# A nanobody against a bacterial PIN domain-containing protein

Target sequence: MAASLLLDAHALLWWLVEPEKLSGIAQKAIGDPAAAIFVSAASGWEIATKARLGQLPGAEGLLLNLPSLLQQQGFQPLAVQLHHGVRAGAYPQAHRDPFDRLLAAQAELEGLQLVSIDPALATFPCRLLW

Starting nanobody: QVQLQESGGGLVQPGSSLRLSCAASGFEIKNKWMHWVRQAPGKGPEWVSIIAGKRDSTNYATSVKGRFSISRDNPSKTLYLQMNSLRPEDSAVYYCARFTYDPGEDSGDDGGLLYRGQGTQVTVSS

Predicted structure:
């Protein structure tokens, strides 16, 4: 069965910028032409926020082109819905980044495998790939 | 060490073509985010074109779309910008650039780094 993957912001940025920094497993999974690859609107918010705060110097081209690049890669944007937000807020785990919590909720509720290097996300009820 | 060197600029008439080259050393350009930026006198940098990822996804600023074409030759580590139908407003110093993404665990900075060369002057004048 073909994989259905949700990329976190780090995985997306590495795939577009320097894929060699992804694990071999992640790189193979994202590059599989049979895979369905999703990118959350939450990750668009996270990336745009980092760029606005000066944390991604040179990212103007990335931001201007992100929807087109996703399309050319065959990646599908994933909207954030109310039930994703409710689930993310309801997780009992403490001390987690709201972007991380939202991605975990989307992965759980949409049946996606979350591509992330962060082992702390393994405490959420979602499947990780790295 | 990482170095980028642009070449191929010059003085040309409107409607002419030029091909810019960017030689990279110290890293492989395959699958990486590479782009062209230009800067005209008295103006801020203007993003021109990208090539990125394993599928060589490309895009262009609206001001150059349809006239410019980005490409790369991975074995020679060379990035190109083919510029057709040049206009006086294309006059600028052109830089090739590498955007990297290296979130530092100790810095608290998830930022990318931008490397660029010295630039090559393109002047379009009648």
């Amino acid at each position: 069965m073909a994989a259905s993957l949700l990329l976190d912001a780090h995985a997306l940025l590495w795939w577009l910028v320097e894929p060699e920094k992804l694990s071999g497993i992640a790189q193979k999974a994202i590059g599989d032409p049979a895979a369905a690859i999703f990118v959350s609107a939450a990750s668009g918010w996270e990336i745009a926020t980092k760029a606005r705060l000066g944390q991604l110097p040179g990212a103007e081209g990335l931001l201007l082109n992100l929807p087109s690049l996703l399309q050319q890669q065959g990646f599908q944007p994933l909207a954030v819905q109310l039930h994703h937000g409710v689930r993310a807020g309801a997780y009992p785990q403490a001390h987690r980044d709201p972007f991380d919590r939202l991605l975990a909720a989307q992965a759980e509720l949409e049946g996606l495998q979350l591509v992330s290097i962060d082992p702390a996300l393994a405490t959420f009820p979602c499947r990780l790939l790295w | 060490q990482v170095q980028l060197q642009e070449s191929g600029g010059g003085l040309v008439q409107p409607g002419s073509s030029l091909r810019l080259s960017c030689a990279a050393s110290g890293f492989e350009i395959k699958n990486k985010w590479m782009h062209w930026v230009r800067q005209a006198p008295g103006k801020g940098p203007e993003w021109v074109s990208i090539i990125a990822g394993k599928r060589d996804s490309t895009n262009y600023a609206t001001s150059v779309k349809g006239r410019f074409s980005i490409s790369r030759d991975n074995p020679s580590k060379t990035l190109y910008l083919q510029m057709n139908s040049l206009r006086p407003e294309d006059s600028a110093v052109y830089y090739c650039a590498r955007f990297t993404y290296d979130p530092g665990e100790d810095s608290g900075d998830d930022g990318g780094l931008l490397y660029r060369g010295q630039g090559t002057q393109v002047t379009v004048s009648s």

The site is largely helical. Target residues L13, W14, L16, V17, L62 and L69 offer hydrophobic surface, bordered by charged E18, E20, K21 and K50, a loop from Q55 to A59, and polar N65, Q72 and Q73. Numbering runs sequentially along each chain and follows no antibody scheme.

All structures and outcomes here are computed rather than measured, so real binding may differ. Each round makes replacements in the template, the best nanobody so far.

## CDR1 and the CDR3 tyrosine

In round 1, K30R+Y101N is predicted to bind worse than the starting template. Binder Y101 lies against target H10, L13, W14, V17 and L56 and hydrogen-bonds to H10, whereas binder K30 only grazes target E20. The variant cannot be placed reliably on the target. Losing the aromatic ring is the likelier cause, although the replacements are not tested separately.

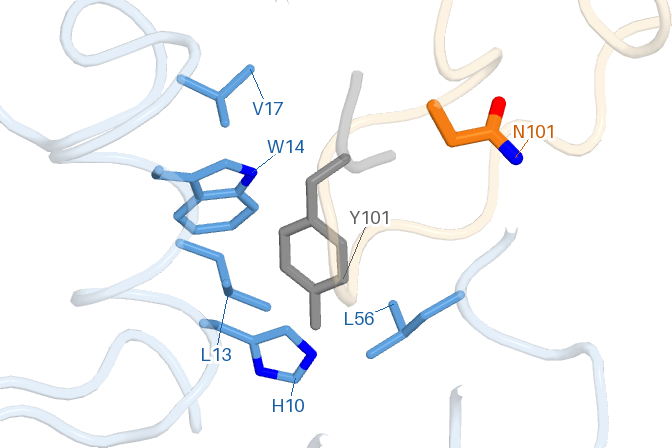
Y101N beside target H10, L13, W14, V17 and L56, with the old side chain gray, the new one orange and target residues blue. Dashes in these pictures mark polar contacts in a single prediction; the text counts only contacts that most of the models share.

Round 2 tries K30H+K32Q, which underperforms in silico. In the template, K32 rests on target E18 and forms a salt bridge with target E20. The variant has no dependable binding geometry. Removing both lysines plausibly weakens attraction to this acidic edge, but neither replacement can be blamed alone.

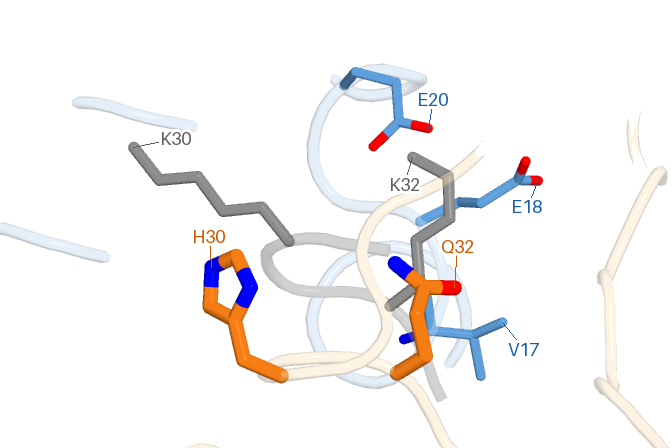
K30H+K32Q near target V17, E18 and E20.

## CDR2 beside target L16 and L69

A52H, in round 3, is predicted to be deleterious. The binder's alanine makes only glancing contact with target L16 and Q73, and with histidine the complex becomes uncertain. A bulky, polar ring may fit poorly beside the target's leucines.

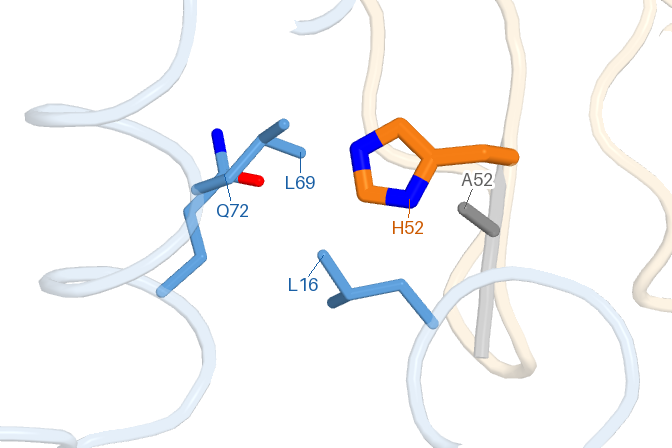
A52H with target L16, L69 and Q72.

In round 4, A52V+L114E is predicted to bind better and becomes the template. Binder V52 packs against target L16 and L69, suggesting that a small branched hydrophobe fills space alanine leaves empty. In CDR3, L114 only brushes target P57 and G58, and E114 makes no persistent contact at this stage. Binder L113 gains a backbone hydrogen bond to target P57, while binder R98 loses its salt bridge to target E18. The contacts point toward valine, but its contribution is not isolated.

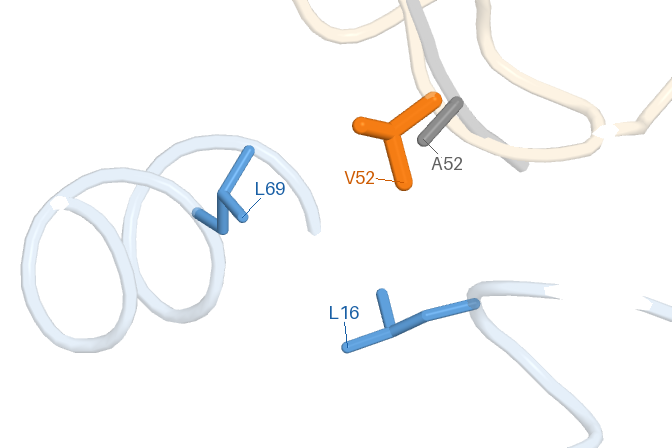
A52V with target L16 and L69.

## CDR3 along the target's Q55 loop

Round 5 introduces G111Q, and the variant is predicted to bind more weakly. The glycine skims target Q55, L56 and P57. Glutamine adds packing against target L56, but binder W33 loses target L69, and binder W47 and I50 lose target N65. Accommodating a side chain here may shift the nanobody at the expense of distant contacts.

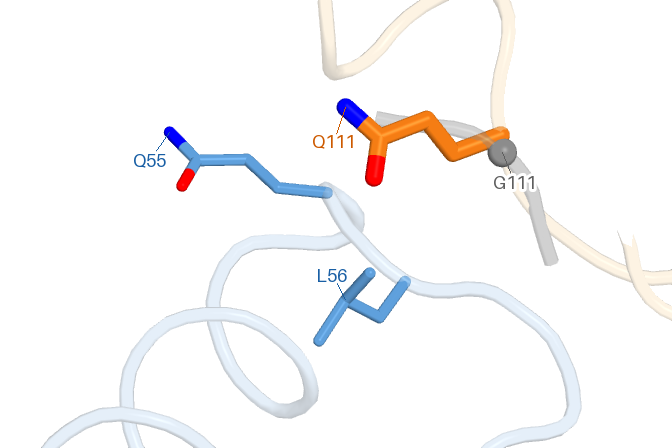
G111Q beside target Q55 and L56.

D110G, in round 6, is predicted to bind worse. Binder D110 forms a salt bridge with target K50 and meets target Q55 through packing and a backbone hydrogen bond. Glycine holds none of these steadily, which probably explains the cost.

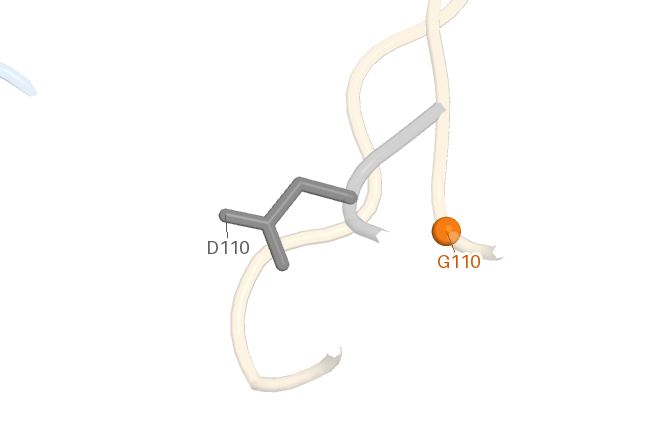
D110G, with the old binder laid onto the new pose and no target residue near enough to draw.

## CDR1 and CDR2 around target V17

In round 7, K32A+W33V is predicted to be neutral, so the template stays. Binder A32 gives up the salt bridge to target E20. Binder W33 covers target L16, V17, L62 and L69, while valine reaches only V17. Binder I50 picks up target L62, which may compensate in part, but the contacts do not fully explain why these losses cost so little.

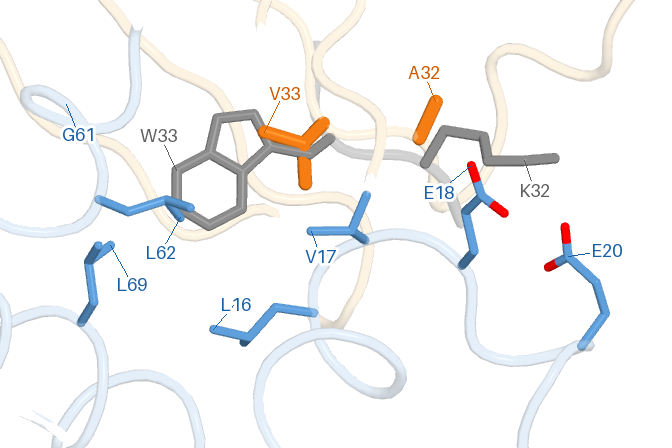
K32A+W33V among target L16, V17, E18, E20, L62 and L69.

Round 8 tests G53A, which outperforms the template in silico and is carried forward. Glycine has little contact with target W15 and L16. Alanine nestles against target L16, V17 and P19 and makes a backbone hydrogen bond with L16. Further hydrogen bonds link the binder's K54 backbone to target Q73 and its Y101 backbone to target E18 and K21. The methyl group probably fills a gap and may also steady CDR2.

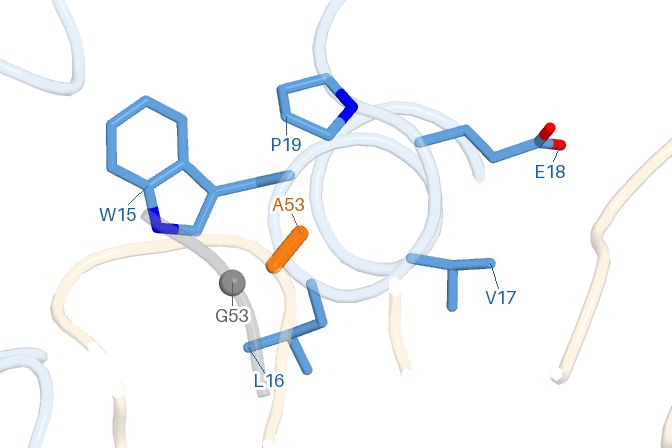
G53A beside target W15, L16, V17, E18 and P19.

## The CDR2 and CDR3 edges

In round 9, R55F+G111D is predicted to bind far worse. Binder R55 donates hydrogen bonds to the backbone of target G31 and Q73. Phenylalanine still touches Q73 but has no side-chain donor. Binder D111, like the glycine, hardly engages the target's Q55 loop. Central contacts also suffer, including the backbone bond between binder W33 and target V17. The lost arginine bonds are a plausible cause, though aspartate may contribute.

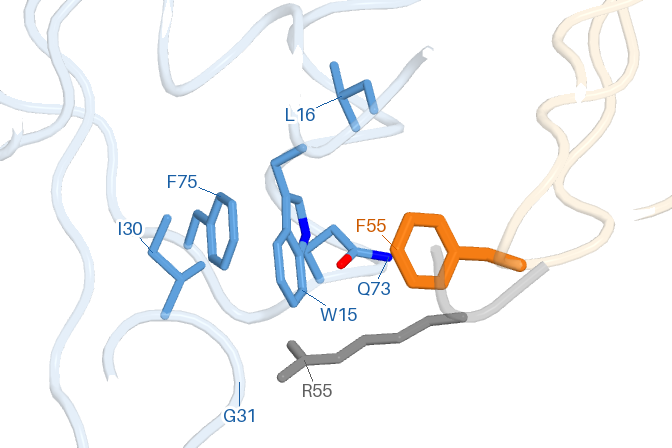
R55F with target W15, L16, I30, G31, Q73 and F75.

K54I+G108L, in round 10, underperforms in silico. Binder I54 keeps lysine's packing against target W15 and P19 and its backbone bond to target Q73. Binder L108 remains at the fringe, near target Q55. These local contacts explain little, although neighboring binder A53 and R55 lose packing against target L16 and Q73, respectively.

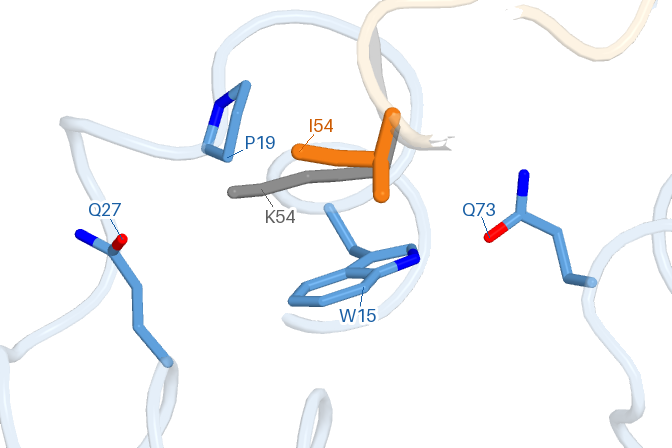
K54I near target W15, P19, Q27 and Q73.

Round 11 brings G111P, which is predicted to be deleterious. Proline packs against target Q55, which glycine only skims. Despite some gains elsewhere, binder D110 loses its salt bridge to target K50, and binder W33 again loses target L69. Together with glutamine and aspartate, this suggests that the position suits glycine's small size or backbone freedom.

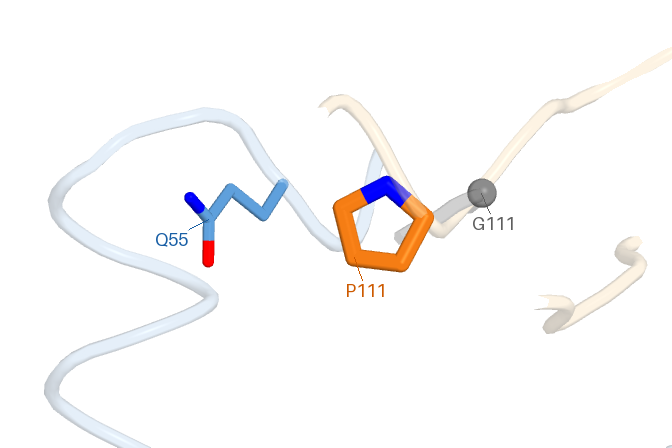
G111P beside target Q55, with the old binder laid onto the new pose.

## Across the hydrophobic center

In round 12, F99L is predicted to bind more tightly and joins the template. In CDR3, phenylalanine contacts target V17, L56 and A59, whereas leucine sits against target G58 and A59. Binder R98 regains its salt bridge to target E18, and framework W47 reaches target E60 and L64, while binder D110 lets go of target Q55. The smaller hydrophobe may allow the surrounding interface to settle more favorably.

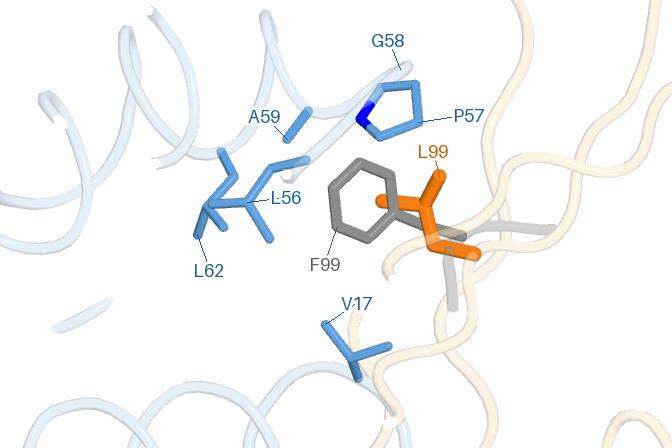
F99L among target V17, L56, P57, G58, A59 and L62.

S57V+Y101N, in round 13, is predicted to bind much more weakly. No trustworthy complex emerges. Valine lacks the hydroxyl with which binder S57 can hydrogen-bond to target Q73, and asparagine cannot reproduce tyrosine's broad contact with target H10, L13, W14 and L56. Both variants containing Y101N lose a reliable pose, which implicates the tyrosine without isolating it.

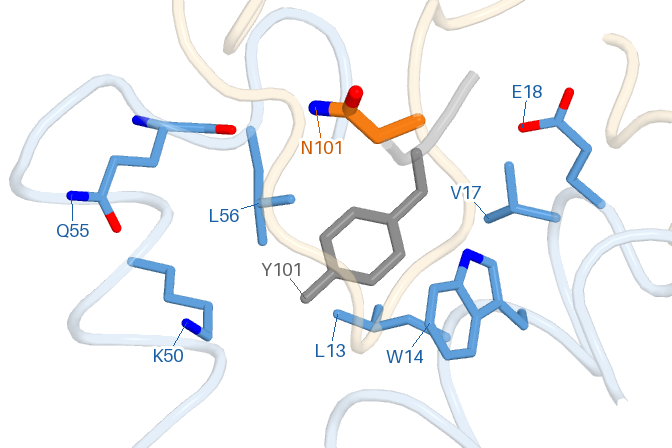
Y101N, with the variant laid onto the earlier design's pose, near target L13, W14, V17, E18, K50, Q55 and L56.

Round 14 combines W33L+D110G, which is predicted to be beneficial, and both replacements are kept. Binder L33 retains target L16, V17 and the backbone bond to V17, but releases target L62 and L69. Binder I50 takes up target L62, and binder N59 gains a hydrogen bond to target N65. Binder G110 forfeits the salt bridge to target K50. Since D110G alone underperforms in round 6, leucine may drive the gain. However, the template has changed, and aspartate has already lost its hold on target Q55, so removing it may now cost less.

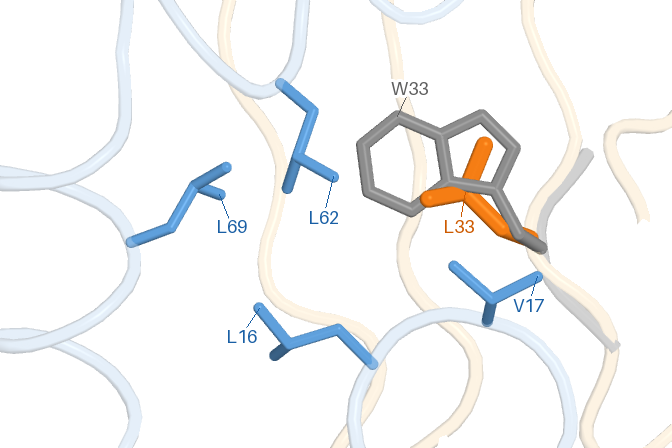
W33L with target L16, V17, L62 and L69.

In round 15, V52I+L99F is predicted to bind far worse. Binder I52 keeps target L69 but trades target L16 for Q73. Binder F99 gains target L56 and L62 while leaving G58. The salt bridge from binder R98 to target E18 disappears, as does the bond from binder R55 to target G31. Extra bulk probably displaces these neighbors. That agrees with round 12, though isoleucine's share is unknown.

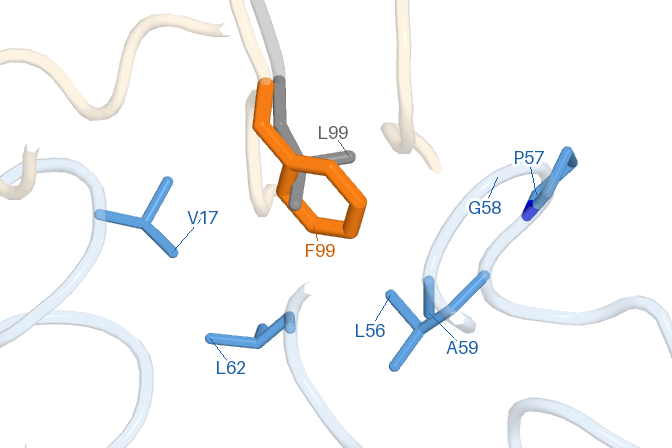
L99F among target V17, L56, P57, G58, A59 and L62.

## What this target wants from a binder

The best design is the template from round 14, W33L+A52V+G53A+F99L+D110G+L114E. It has a confidently modelled interface and is predicted to bind far better than the starting nanobody.

Final sequence: QVQLQESGGGLVQPGSSLRLSCAASGFEIKNKLMHWVRQAPGKGPEWVSIIVAKRDSTNYATSVKGRFSISRDNPSKTLYLQMNSLRPEDSAVYYCARLTYDPGEDSGDGGGLEYRGQGTQVTVSS

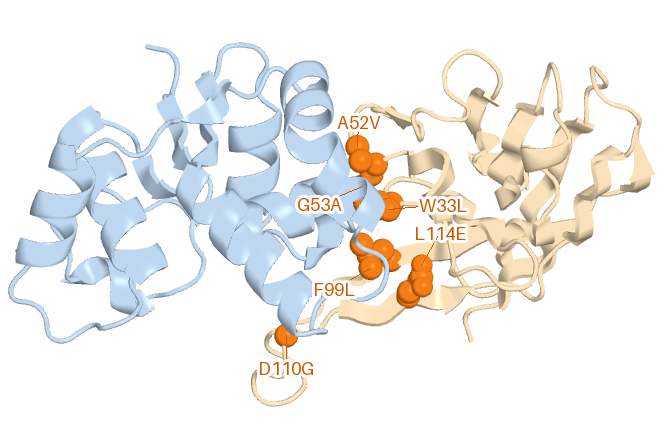
The final complex, with the target pale blue, the binder pale orange and side chains that differ from the start as orange spheres.

The predictions favor modestly sized hydrophobes at the center: binder L33, V52 and A53 around target L16 and V17, and binder L99 against target V17, G58 and A59. Of these, only A53 and L99 are supported by single replacements. A large aromatic appears valuable at binder position 101, where tyrosine meets target H10, L13 and W14.

Around that center, the favored design keeps polar partners. Binder R55, S57 and N59 supply hydrogen bonds, while binder K32, R98 and D102 pair with target E20, E18 and K21, respectively. Some salt bridges appear dispensable in combination with other replacements, as at binder positions 32 and 110.

The predictions argue against replacing binder G111, enlarging binder V52 or L99, or giving up the Y101 ring or the R55 hydrogen bonds. They favor added packing where the rest of the interface can accommodate it.